Student: One lysine on a strand of the target, an archaeal DUF7718 domain-containing protein, is surrounded by both chains of the starting antibody Fv.

The target is MGMKEIYVKDLDLGHKRRLIKKLYKVKKSKEYPIGLKFCIQYLYQRNDEWLEIVRIDNYLHQNKPGTHIHLFNKEQVKREELTFKEAEIRAEETAEKIIGFLEGEKNGKD

The starting design is VH: EVQLVQSGAEVKKPGSSVKVSCKASGGSLILKDFSWVRQAPGQGLEWMGGYMQTLNILNYAQKFQGRVTITADESTSTAYMELSSLRSEDTAVYYCARVEMVESELTGFIKFILDYWGQGTLVTVSS VL: DIQMTQSPSSLSASVGDRVTITCRASQSIDTDLNWYQQKPGKAPKLLIYDASTLQSGVPSRFSGSGSGTDFTLTISSLQPEDFATYYCQQELSLPFTFGQGTKLEIK

The two are predicted to dock like this:
Amino acid sequence: MGMKEIYVKDLDLGHKRRLIKKLYKVKKSKEYPIGLKFCIQYLYQRNDEWLEIVRIDNYLHQNKPGTHIHLFNKEQVKREELTFKEAEIRAEETAEKIIGFLEGEKNGKD
Amino acid sequence: EVQLVQSGAEVKKPGSSVKVSCKASGGSLILKDFSWVRQAPGQGLEWMGGYMQTLNILNYAQKFQGRVTITADESTSTAYMELSSLRSEDTAVYYCARVEMVESELTGFIKFILDYWGQGTLVTVSS
Amino acid sequence: DIQMTQSPSSLSASVGDRVTITCRASQSIDTDLNWYQQKPGKAPKLLIYDASTLQSGVPSRFSGSGSGTDFTLTISSLQPEDFATYYCQQELSLPFTFGQGTKLEIK
């Protein structure tokens, strides 16, 4: 199964945030009914290390189609049907909540 | 039946900006995904950028990065292109074109086509 | 970015001639290639997409072929209304890019 790269963007959002967007054409199928394959990664830099806070993709995981949400330090993958556009919005909202917790954790140590 | 109607011709001085509009009219056409393409006198087509609202992708050709701004008003189905710091080399006809996704009957891959074009807007940059 | 190069830049032909215009991509674009026709003073018009699929309303004398890096547009029997400039355009990836055009003139 071939896939063709339409668009890849790696955005420095400032304030130690980074957004990576990847979009591919794939053959329309039961697994990819819209014909698009994507990955959205929202990263946050802590201690000079880029951490993947949220990844949302519709990649085929263990032959299970659909959109998957991967969260920082969680092995459990959530499923929610999202378009590429919706996935970007959801990744930003979710990542900022997690980052807010991480930054509050740092402040609370004082 | 369905048309993309662009704003009228403009004459501009070097260093100024121009904003061209493009609106779908005459039917159920909703302009969501589009490109801006320009053509200098006697020259070929040059893709400037596009806004695929359905994908939230705003992409500019590197040549125009930093000078072009492409926006849309979803409530009026209107696309805009603004080009700043104009130079005489920016004298051109500026086209908007709808981007449509169609499926290849042979391969099953989606294809992006520019299937409806505006009439063009002449922008002349002279002192 | 993917560069598109057309050949020839201009071409003179007579009504009834078979005409071939070529387009080369700087990297493989599979069949993600469109052809447009533009007459003087008019907006471009989509002729062919997916390298070889005719857009609705386009006469059958137009055909396209190729995949990968090399593509051709053929007009099997040239008509008076076919004198125009022709552009190829890749749509594999953003930014989209056009060839420089091939001007087809009456001989």

How do they meet?

Tutor: Every structure and binding verdict here comes from computation, not experiment. Numbering is sequential along each chain, with HC and LC marking the antibody's residues; unmarked residues are the target's. That lysine, Lys25, forms salt bridges with LC Asp32 and LC Glu91, while HC CDR3 packs against it. HC CDR2 reaches Leu23 on a strand and Phe84 on a helix.

Student: What happens with HC Glu103Asp/LC Ser93Gly?

Tutor: Predicted affinity rises. In HC CDR3, the shorter aspartate keeps the salt bridge to Lys28 but stops packing against it. In LC CDR3, glycine gives up serine's packing on Ile6. Elsewhere, HC Leu55 reaches Phe84 and HC Asn56 gains a backbone hydrogen bond with Lys21. The antibody may seat better, though neither swap can be credited alone. This variant becomes the template, the base for further swaps.

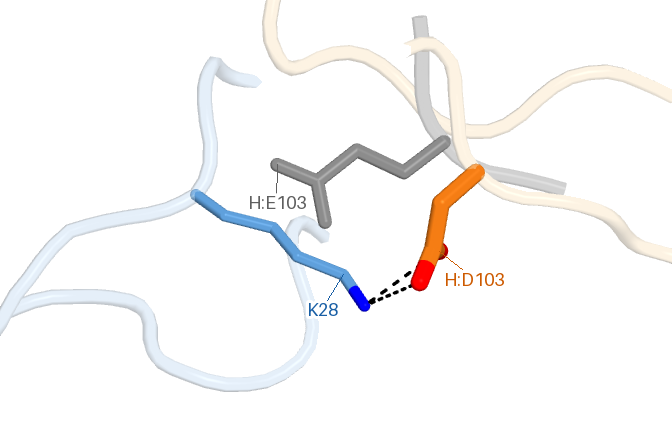
HC Glu103Asp beside Lys28, with the old side chain gray, the new one orange and target residues blue. Each close-up shows one of several predicted models, with close polar atoms joined by dashes; the text counts only contacts that most of the models share.

Student: And LC Leu92Ala?

Tutor: It is inferior by the score. This CDR3 leucine packs against Lys4, whereas alanine only grazes Glu5 and Ile6. Lysine's long hydrocarbon stem offers a nonpolar surface, and leaving it with nothing in return may be the cost. Leucine stays.

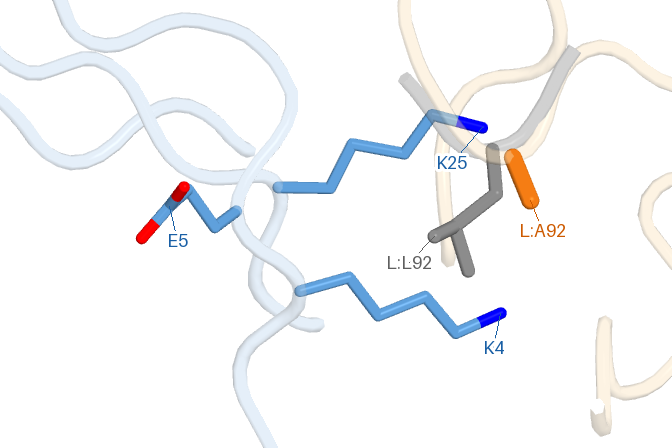
LC Leu92Ala with Lys4, Glu5 and Lys25.

Student: What about HC Asn59Val/HC Phe109His/LC Leu92Tyr?

Tutor: Predicted affinity falls sharply, and the complex has no reliable modelled arrangement. In the template, HC Asn59 in CDR2 only brushes Tyr7, LC Leu92 covers Lys4, and HC Phe109 in CDR3 lies across Lys4, Lys25, Val26 and Lys27. A more polar histidine could suit that broad contact poorly, but any of the three swaps might be responsible.

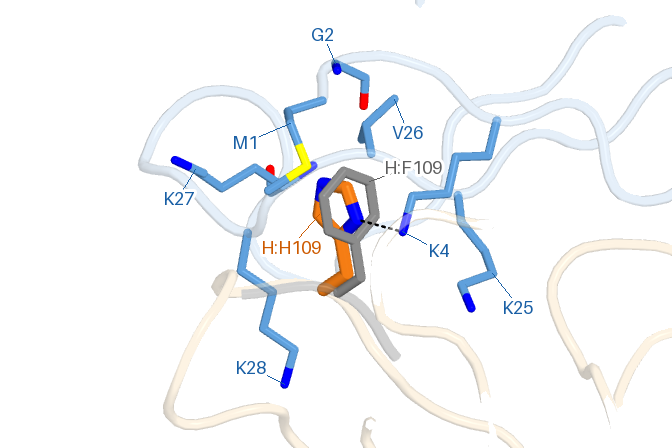
HC Phe109His near Lys4, Lys25, Val26 and Lys27.

Student: How does HC Phe109His/HC Ile110Thr fare?

Tutor: It is far inferior by the score, again without a trustworthy pose. HC Ile110 normally packs on Lys25 and Leu36, so two neighbouring hydrophobic side chains turn polar together. Suspicion of the histidine grows, although it never appears alone. The template keeps both original residues.

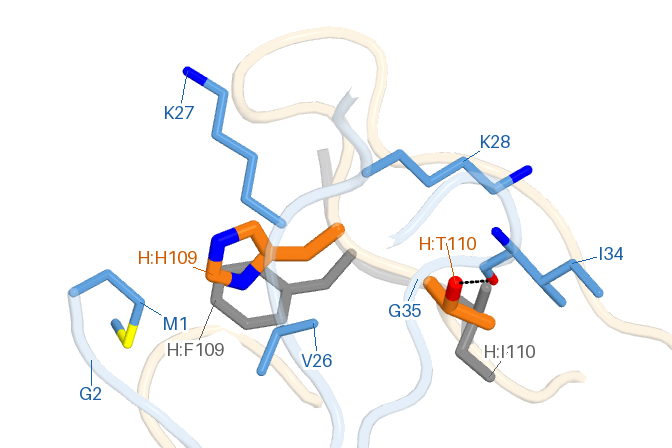
HC Phe109His/HC Ile110Thr near Val26, Lys27, Lys28 and Ile34.

Student: What does LC Glu91Tyr do?

Tutor: It lowers predicted affinity. The CDR3 glutamate pairs with Lys25, which the neutral tyrosine hardly contacts, and HC Phe112 also loses its packing there. A ring seems a poor substitute for the negative charge, so glutamate remains.

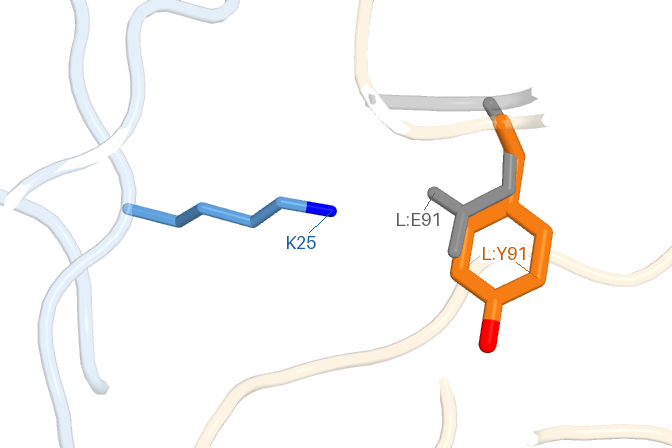
LC Glu91Tyr beside Lys25.

Student: And LC Gly93Met?

Tutor: The variant is inferior by the score. Methionine packs on Ile6, which glycine merely skims, but HC Asn56 loses its hydrogen bond with Lys21. Perhaps a long side chain here shifts the whole antibody, so that a local gain costs a contact elsewhere. Glycine is kept.

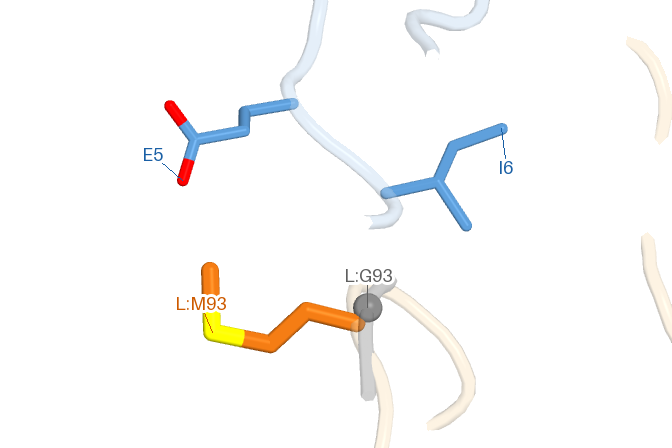
LC Gly93Met beside Glu5 and Ile6.

Student: What comes of HC Asn59Asp/HC Ile110Val/LC Leu92Pro?

Tutor: Predicted affinity rises, and all three enter the template. Aspartate packs on Tyr7 and forms a salt bridge with Lys9, which asparagine lacks the charge to do. Valine keeps the backbone hydrogen bond and packing with Lys25 but lets go of Leu36. Proline, like alanine, gives up the packing on Lys4, so that contact is not indispensable. The new charge pair is a plausible source of the gain, and proline may stiffen its loop, but their effects cannot be separated.

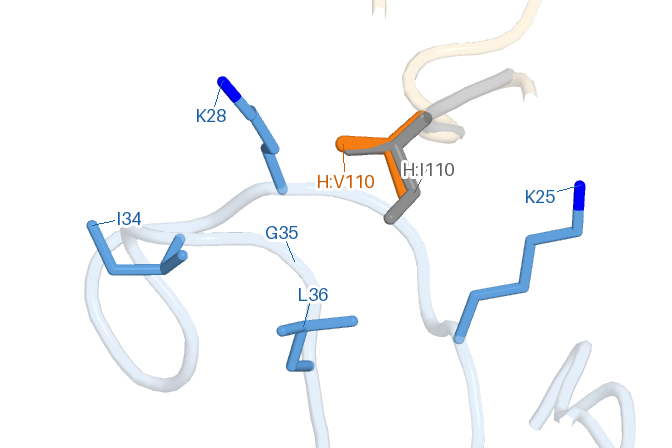
HC Ile110Val with Lys25, Lys28 and Leu36.

Student: How about HC Leu55Phe?

Tutor: It is superior by the score and becomes the template. This CDR2 leucine already rests on Leu23 and Phe84; phenylalanine keeps both and adds Leu36. The larger ring probably fills more of the hydrophobic patch where strands meet helix. As a lone swap, it earns the credit.

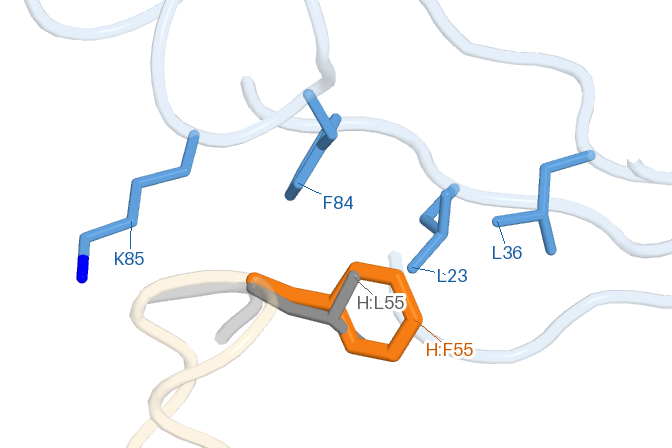
HC Leu55Phe with Leu23, Leu36, Phe84 and Lys85.

Student: And HC Val110Met?

Tutor: Predicted affinity holds about level. Methionine preserves the hydrogen bond and packing with Lys25 and extends to Leu36. That extra reach buys nothing evident, perhaps because HC Phe55 already covers Leu36. Valine stays.

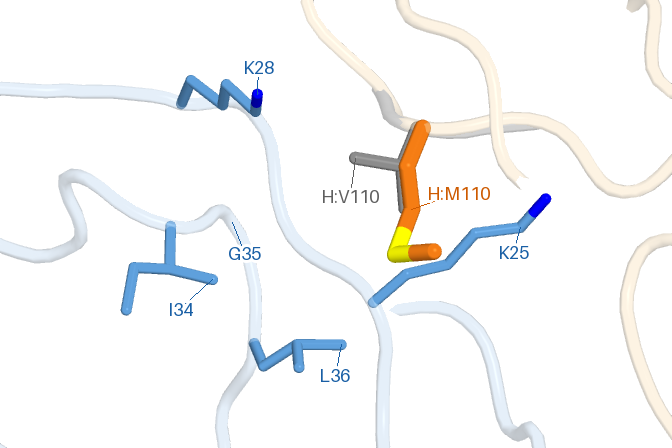
HC Val110Met with Lys25, Lys28 and Leu36.

Student: What happens with HC Gly108Leu/LC Asp32Leu?

Tutor: The score barely moves. HC CDR3 loses the glycine's backbone-to-backbone hydrogen bond with Lys28, while HC Ser104 picks up a backbone hydrogen bond with that lysine. In LC CDR1, leucine trades salt bridges with Lys4 and Lys25 for packing on Lys4, and LC Ser28 gains a backbone hydrogen bond there. HC Lys111 also no longer sits close to those two like charges. Gains and losses may cancel, and neither swap is adopted.

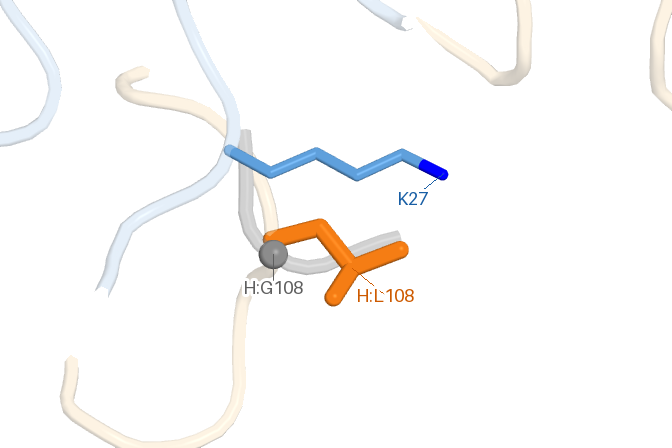
HC Gly108Leu beside Lys27.

Student: What about HC Phe55Met/HC Asp103Val/HC Phe109Val?

Tutor: Predicted affinity falls a long way. Methionine holds Leu23 but loses Leu36 and Phe84. Valine at HC 103 cannot pair with Lys28 and makes no lasting contact. HC Phe109, which in this template spans Met1, Gly2, Lys4, Lys25, Val26 and Lys27, gives way to a valine touching just Lys25 and Lys28. The hydrogen bond from HC Gly108 goes too. Several anchors weaken together, so the blame cannot be divided, and the template stands.

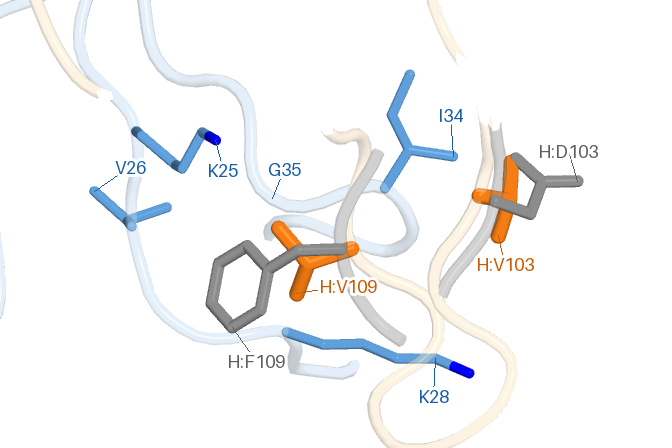
HC Asp103Val/HC Phe109Val near Lys25, Val26 and Lys28, with the old binder laid onto the new pose.

Student: And LC Gly93Ser, restoring the starting residue?

Tutor: It is roughly tied by the score. Serine hydrogen-bonds to the backbone of Glu5, and LC Pro92 now packs on Ile6 and Lys25, without a clear net benefit. The position appears to accept either small residue, and glycine is retained.

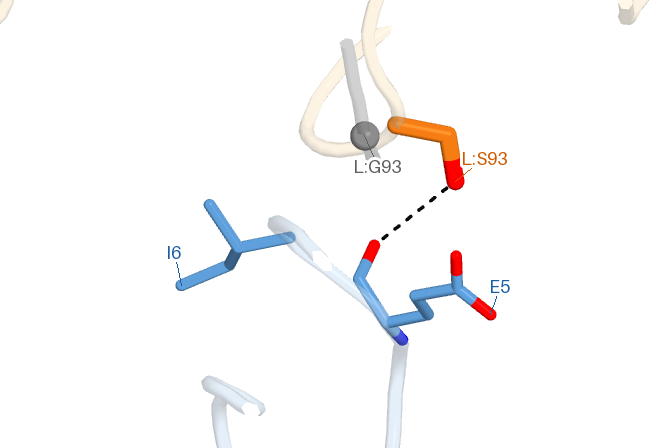
LC Gly93Ser beside Glu5 and Ile6.

Student: How does LC Glu91Tyr fare on the present template?

Tutor: Predicted affinity falls again. The salt bridge with Lys25 disappears and tyrosine makes only glancing contact. No other contact is lost this time, which strengthens the inference that the charge pair itself matters. Glutamate stays.

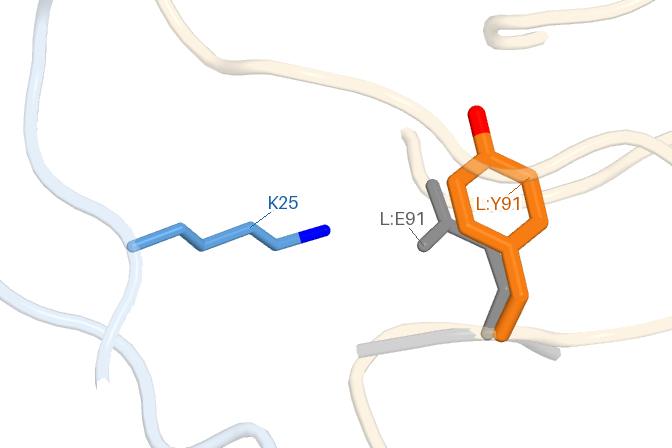
LC Glu91Tyr and the target's Lys25.

Student: And HC Phe112Trp?

Tutor: Tryptophan is inferior by the score. Both rings pack on Ile6 from CDR3, and HC Lys111 even loses its close approach to Lys25, so the contacts do not explain the drop. The bulkier ring may simply fit less comfortably. Phenylalanine remains.

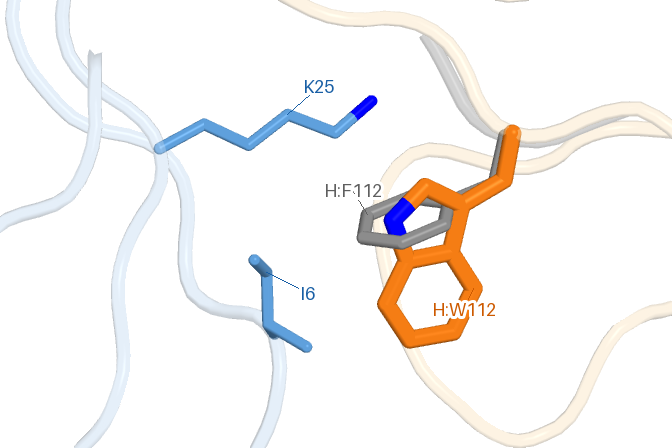
HC Phe112Trp with Ile6 and Lys25.

Student: Which design is best overall?

Tutor: The template carrying HC Leu55Phe/HC Asn59Asp/HC Glu103Asp/HC Ile110Val/LC Leu92Pro/LC Ser93Gly. Its predicted affinity is far above that of the start, and its interface is modelled with confidence.

Its sequence is VH: EVQLVQSGAEVKKPGSSVKVSCKASGGSLILKDFSWVRQAPGQGLEWMGGYMQTFNILDYAQKFQGRVTITADESTSTAYMELSSLRSEDTAVYYCARVEMVDSELTGFVKFILDYWGQGTLVTVSS VL: DIQMTQSPSSLSASVGDRVTITCRASQSIDTDLNWYQQKPGKAPKLLIYDASTLQSGVPSRFSGSGSGTDFTLTISSLQPEDFATYYCQQEPGLPFTFGQGTKLEIK

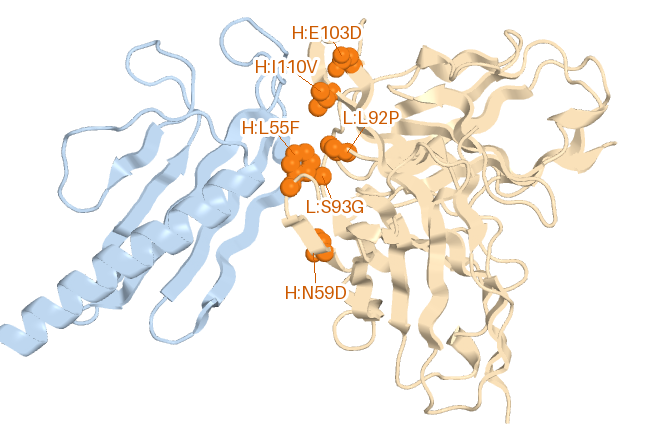
The whole final complex, with the target pale blue, the binder pale orange and side chains that differ from the start as orange spheres.

Student: So what does this target want from a binder?

Tutor: The predictions favor acidic side chains facing its lysines. The clearest case is LC Glu91 against Lys25, supported by HC Asp59 at Lys9, HC Asp103 at Lys28 and LC Asp30 at Lys4. LC Asp32 also pairs with Lys4 and Lys25, but seems more negotiable.

They also favor well-fitted hydrophobic contacts: phenylalanine at HC 55 over Leu23, Leu36 and Phe84, and at HC 112 on Ile6. HC Phe109 looks important, since every variant replacing it fares far worse, though always alongside other swaps. HC 110 accepts valine or methionine, with its backbone bonded to Lys25, and LC 93 does best small.

The predictions argue against tyrosine at LC 91, alanine in place of leucine at LC 92, methionine at LC 93, tryptophan at HC 112, and making HC 109 and 110 polar together.